Researcher: The target is a Schlafen AlbA-2 domain-containing protein from Bacteroidota, possibly just one domain of it.

Target sequence: MLDFYLIKDDQITPDSPTELEFIGQLDSKTFKNLKTKGIIENHYEYNSDFRWKSEQIKQICQNNIDHKLQNDTDVKQLFKIIEIIENTNSGIIAFGD

Starting minibinder: VVDLAKMTRAELEAIADSGDWDAIYELHQQIKAAIRNGRSDARQYVSLWRRLRRLLRERAAAQ

The predicted pose of the binder on its target:
Amino acid sequence: MLDFYLIKDDQITPDSPTELEFIGQLDSKTFKNLKTKGIIENHYEYNSDFRWKSEQIKQICQNNIDHKLQNDTDVKQLFKIIEIIENTNSGIIAFGD
Amino acid sequence: VVDLAKMTRAELEAIADSGDWDAIYELHQQIKAAIRNGRSDARQYVSLWRRLRRLLRERAAAQ
Repeated sequence: MLDFYLIKDDQITPDSPTELEFIGQLDSKTFKNLKTKGIIENHYEYNSDFRWKSEQIKQICQNNIDHKLQNDTDVKQLFKIIEIIENTNSGIIAFGD
Repeated sequence: VVDLAKMTRAELEAIADSGDWDAIYELHQQIKAAIRNGRSDARQYVSLWRRLRRLLRERAAAQ
């Protein structure tokens, strides 16, 4: 599973998520489908660590609107996680296997 | 059998040195779950967790 944690935009990227709030996870199939559907950029890898600042989260939201995928099962899973941070000017940091 | 709750630190470190990739992967997964679940004792395993991740990623890259 790819694990997602809340991280504020001004926070220095930590080496581990032990001080961060866990906000959800995605399986490899859902992550691959989100890349295929153009919601997640293709250069992000499921078995990696990466960080999305609040501006990148806004772009992901705009891509969903542009592709008209609001009712998509894979998109709903990602947006359940994004909802947690939506009004906090925060980003997401991911830790993969 | 790998069991984070029942093994000593020395036993866990020996798994990292063992070349037993199934055991290395399982230990990595157990530490990852402890961190995800916010266990207060998970912080002691962070350095081991990073080592296991590096081993697994280096193995995958060599294949």

What is the site like?

Modeller: It is acidic, with target D3 on a strand and D15, E19, D49 and D97 in loops, alongside nonpolar P17, F22 and F95. The binder meets it with helices 2 and 3. All structures and binding outcomes here come from computed predictions, not measurements.

Researcher: Binder R43 touches target T18 and forms a salt bridge with E19, R50 pairs with target D15, and R57 with target D49. What do R43H, R50S and R57V do?

Modeller: They are predicted to weaken binding. H43 only grazes target T18, while S50 and V57 have no stable partners. Losing three salt bridges, plus R57's hydrogen bonds to the target backbone at G96 and D97, probably explains it.

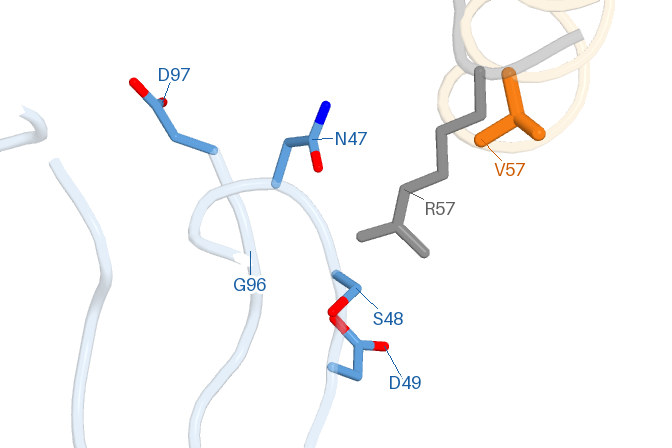
R57V near target D49, G96 and D97, with the old side chain gray, the new one orange and target residues blue. Dashes in these pictures mark polar contacts in a single prediction; the text goes by what most predictions agree on, which may be fewer bonds.

Researcher: What about Y25M, K32A and R57K? Y25 brushes target D97, K32 contacts target M1, D3 and D97, and R57 pairs with target D49.

Modeller: The predicted effect is negative, and the binder's placement is uncertain. Alanine cannot keep K32's salt bridge, and lysine offers fewer hydrogen bonds than arginine, so either swap may contribute.

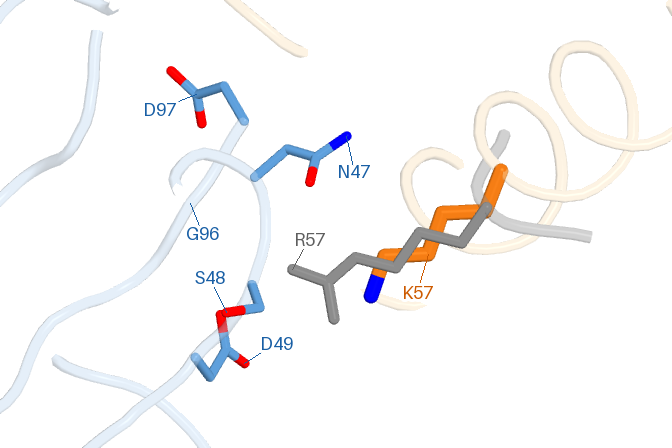
R57K beside target D49, G96 and D97.

Researcher: And Y25N, K32R and R53H? Y25 and K32 face target D97, while R53 forms a salt bridge with target D49.

Modeller: This variant is predicted to impair binding severely, with no reliable pose. Histidine is short and mostly neutral, and arginine at 32 may fit poorly despite keeping the charge.

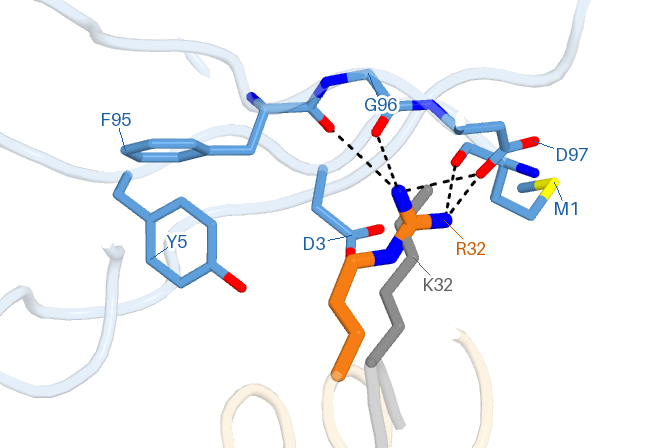
K32R among target M1, D3 and D97.

Researcher: I35 rests against target P17 and T18, V46 against target S16, and W49 against target S16, P17 and F95. How do I35E, V46I and W49Y fare?

Modeller: The predicted effect is strongly negative, and the new contacts are unresolved. Glutamate may put charge against a nonpolar patch, while tyrosine covers less surface than tryptophan.

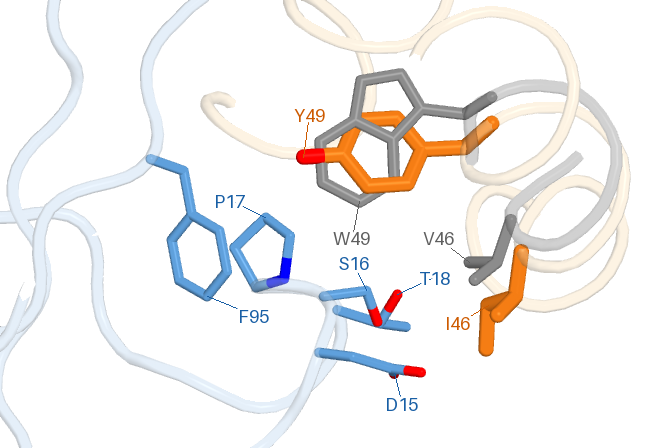
W49Y and V46I near target S16, P17 and F95.

Researcher: Suppose W49Y comes with R50Y and R57N, changing that same tryptophan and the arginines paired with target D15 and D49?

Modeller: They are predicted to weaken binding greatly. No dependable pose emerges, but removing two positive charges opposite aspartates is a plausible cause. The share due to W49Y is unknown.

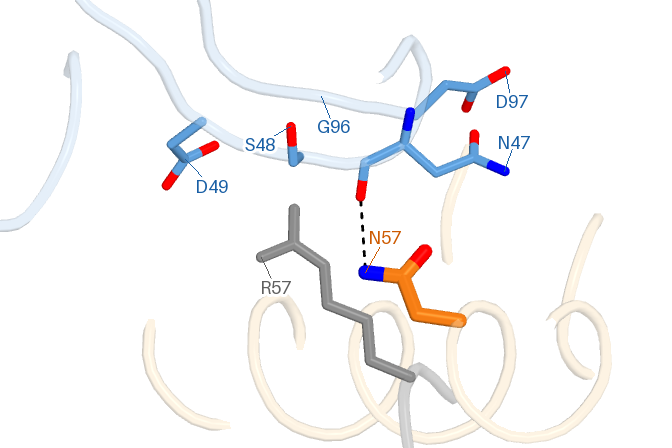
R57N with target D49, G96 and D97.

Researcher: Take K32M, I35T and R43H. K32 and R43 pair with target D97 and E19, and I35 lies on target P17 and T18.

Modeller: These swaps are predicted to impair binding, so the starting design remains the running best. The pose is uncertain, though lost charge and a smaller, more polar residue at 35 could both matter.

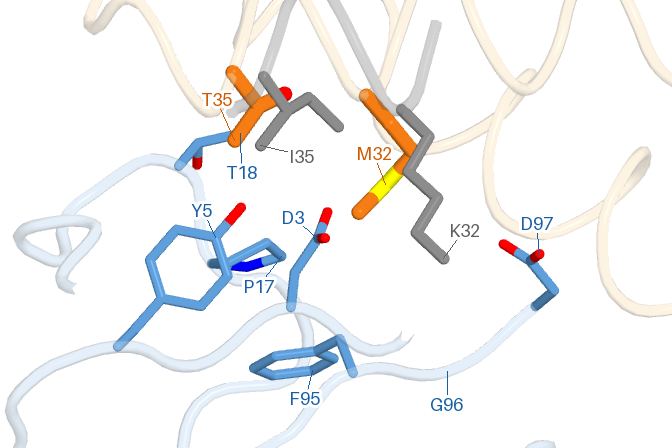
K32M and I35T near target D3, P17, T18 and D97.

Researcher: What happens with H28L, Q44N and L52A? H28 leans on target D97, while Q44 and L52 have no lasting target contact.

Modeller: The variant is predicted to improve binding greatly and becomes the running best, carrying all three swaps forward. L28 still touches target D97, and packing is gained between I35 and target Y5, R36 and target D3, and R57 and target D97. The helices may settle more closely, though no single swap can take the credit.

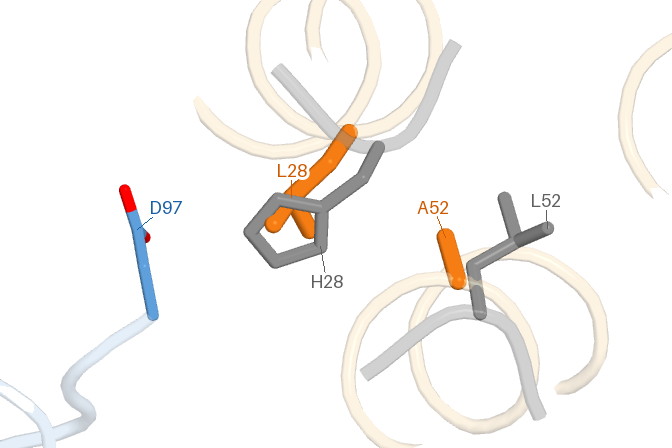
H28L and L52A with target D97.

Researcher: On that design, consider Q29K, K32L and R53Q. Q29 hydrogen-bonds to target D97, K32 pairs with it, and R53 engages target D49 and G96.

Modeller: The predicted effect is sharply negative, without a trustworthy pose. Two salt-bridging residues become neutral, and the added lysine apparently cannot compensate.

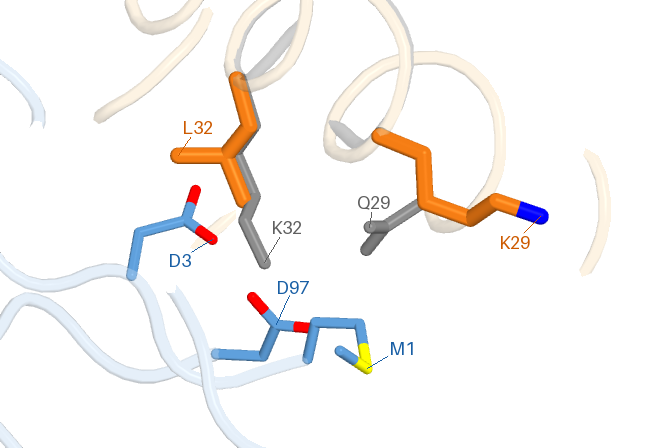
K32L and Q29K laid onto the earlier design's pose, near target M1, D3 and D97.

Researcher: And K32L, I35V and R53K? K32 and R53 pair with target D97 and D49, and I35 covers target Y5, P17 and T18.

Modeller: Together they are predicted to weaken binding severely. The placement is unclear, but leucine cannot pair with an acid, and keeping a positive charge at 53 seems insufficient.

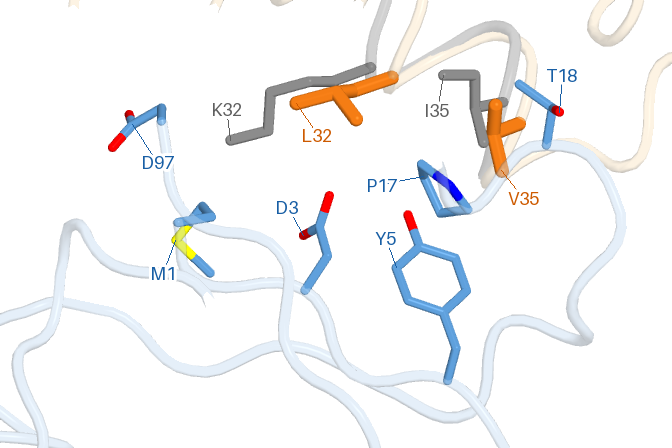
I35V and K32L near target Y5, P17, T18 and D97.

Researcher: What of A42P, R43N and R53W? Here A42 grazes target T18, R43 grazes target T18 and E19, and R53 holds target D49 and G96.

Modeller: A large negative effect is predicted, with no settled pose. Proline may disturb helix 3, and tryptophan replaces a salt bridge with uncharged bulk.

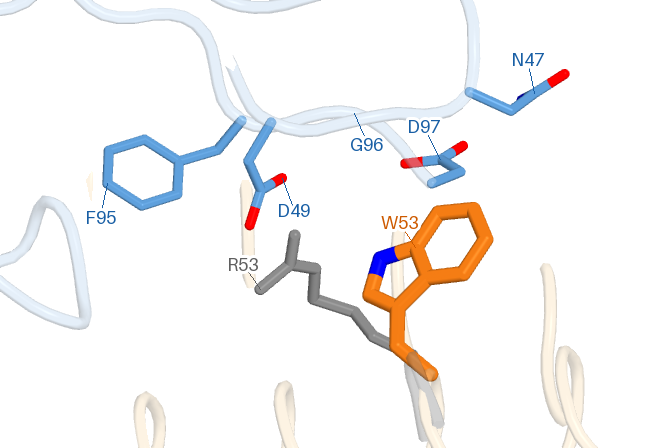
R53W laid onto the earlier design's pose, beside target D49, G96 and D97.

Researcher: Q29 and K32 both bond to target D97, and V46 sits against target S16 and T18. What follows from Q29P, K32N and V46R?

Modeller: They are predicted to impair binding heavily, leaving the contacts uncertain. Proline could break helix 2, asparagine lacks lysine's charge, and arginine may crowd the target loop.

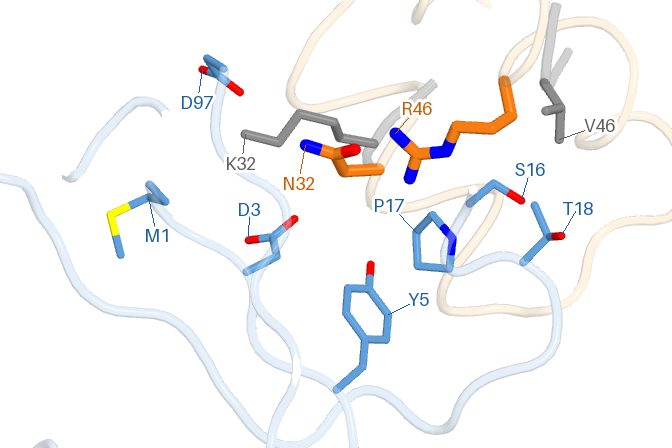
V46R and K32N laid onto the earlier design's pose, near target S16, T18 and D97.

Researcher: How about L28H, R50H and R57L? L28 touches target D97, R50 pairs with target D15, and R57 engages target D49, G96 and D97.

Modeller: The predicted effect is strongly negative. H50 hydrogen-bonds to the backbone of target D15, but H28 only skims target G96 and D97, and L57 target N47. Two salt bridges disappear, along with some packing by binder K32, I35 and R36, which suggests the whole interface loosens.

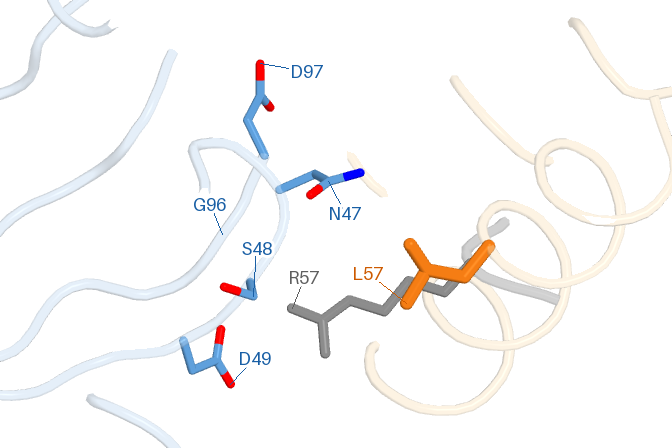
R57L near target N47, D49 and D97.

Researcher: Consider V1G, I35V and V46A. V1 has no regular target partner, I35 covers target Y5, P17 and T18, and V46 meets target S16 and T18.

Modeller: This variant is predicted to strengthen binding, and all three swaps enter the running best. V35 keeps the same partners, and A46 keeps target T18. R43 gains a backbone-to-backbone hydrogen bond with target T18, and R50 and R53 gain packing against target D15 and D97, respectively. K32 and R57 lose their bonds to the target backbone at M1 and G96. Smaller side chains may let the target loop approach helix 3.

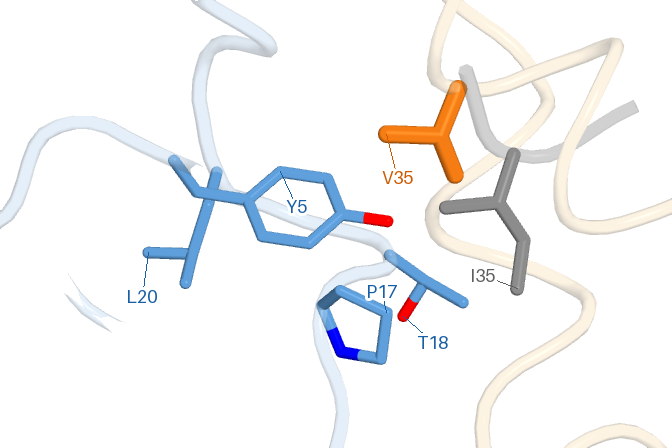
I35V beside target Y5, P17, T18 and L20.

Researcher: What do E13D, R43P and E58A do? R43 has that backbone bond and touches target E19, while neither binder glutamate has a consistent target contact.

Modeller: They are predicted to weaken binding greatly. P43 loses contact, although K32 and S40 gain hydrogen bonds to the target backbone at M1 and T18. Proline lacks an amide hydrogen and restricts the backbone, so it is the likeliest cause.

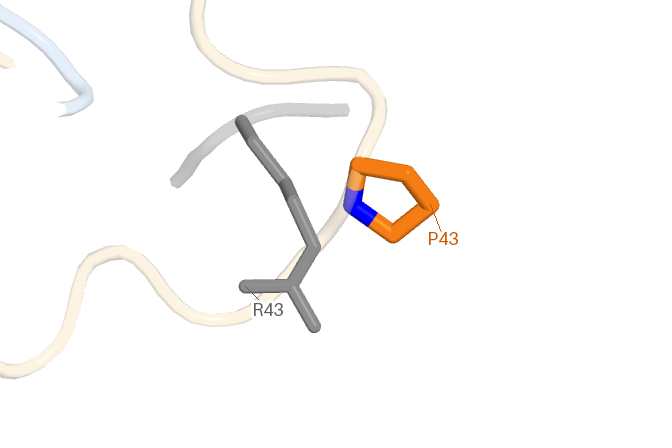
R43P with the old binder laid onto the new pose and no target residue close enough to draw.

Researcher: And L28I, R36E and A46P? L28 touches target D97, A46 touches target T18, and R36 lies on target F22 while pairing with D3.

Modeller: The variant is predicted to impair binding severely and cannot be placed reliably. Glutamate would probably repel target D3, and proline may kink helix 3.

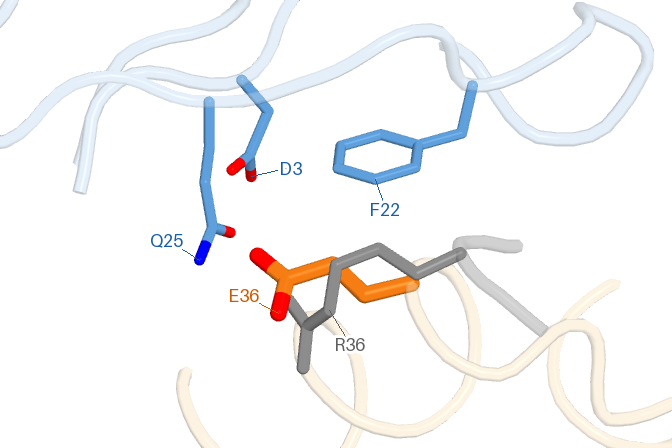
R36E near target D3, F22 and Q25.

Researcher: What about L28Y, N37Q and A46V? L28 and A46 meet target D97 and T18, and N37 has no stable target partner.

Modeller: Here the predicted effect is negative. Y28 touches and hydrogen-bonds to target D97, V46 touches target T18, and R57 regains its bond to target G96. However, Q29 and R43 lose their hydrogen bonds, and R50 its packing on target D15. Tyrosine may displace Q29, and valine may push the target loop away.

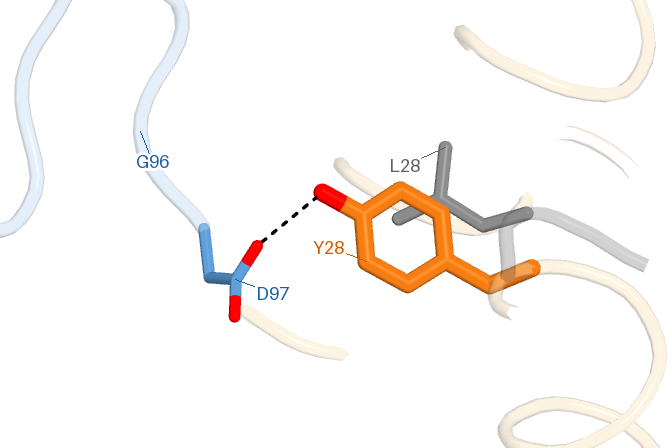
L28Y beside target G96 and D97.

Researcher: How do G19D, V35I and R59H fare? Only V35 has steady contacts, with target Y5, P17 and T18.

Modeller: The predicted effect is roughly neutral, so the running best stands. I35 keeps those partners, R57 regains its bond to target G96, and R43 loses its bond to target T18. Position 35 appears to accept either branched residue.

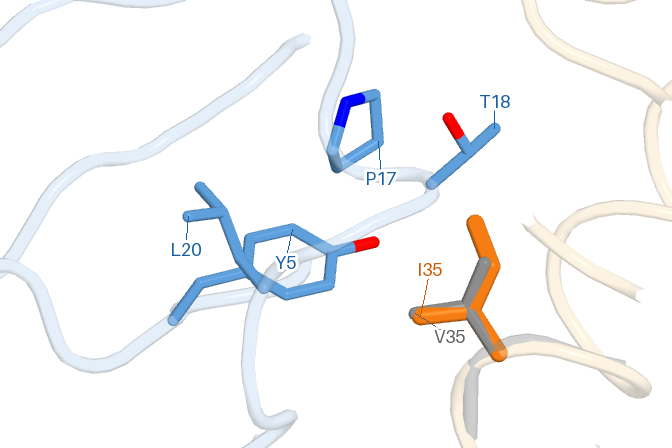
V35I beside target Y5, P17, T18 and L20.

Researcher: Which design is best overall?

Modeller: The one carrying V1G, H28L, I35V, Q44N, V46A and L52A. Together these are predicted to improve binding greatly over the start, with a confidently modelled interface.

Final sequence: GVDLAKMTRAELEAIADSGDWDAIYELLQQIKAAVRNGRSDARNYASLWRRARRLLRERAAAQ

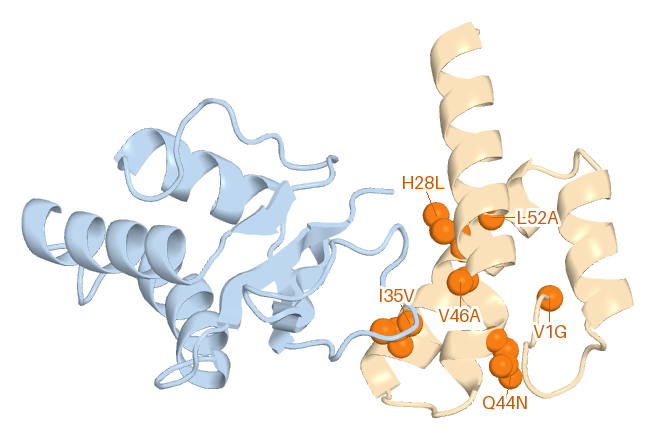
The final complex, with the target pale blue, the binder pale orange and side chains that differ from the start as orange spheres.

Researcher: What does this target want from a binder?

Modeller: The predictions favor positive side chains opposite its aspartates: binder K32 at target D97, R36 at target D3, R50 at target D15, and R53 and R57 at target D49 and the nearby backbone. They also favor L28 and hydrogen-bonding Q29 beside target D97, valine or isoleucine at 35 against target Y5, P17 and T18, and W49 over target P17 and F95. A small residue at binder 46 seems to suit the loop around target T18.

Because the swaps come in groups, each preference is an inference. The predictions argue against neutralizing or reversing those charges, putting polar residues at 35, adding bulk at 46, and introducing proline into the contacting helices.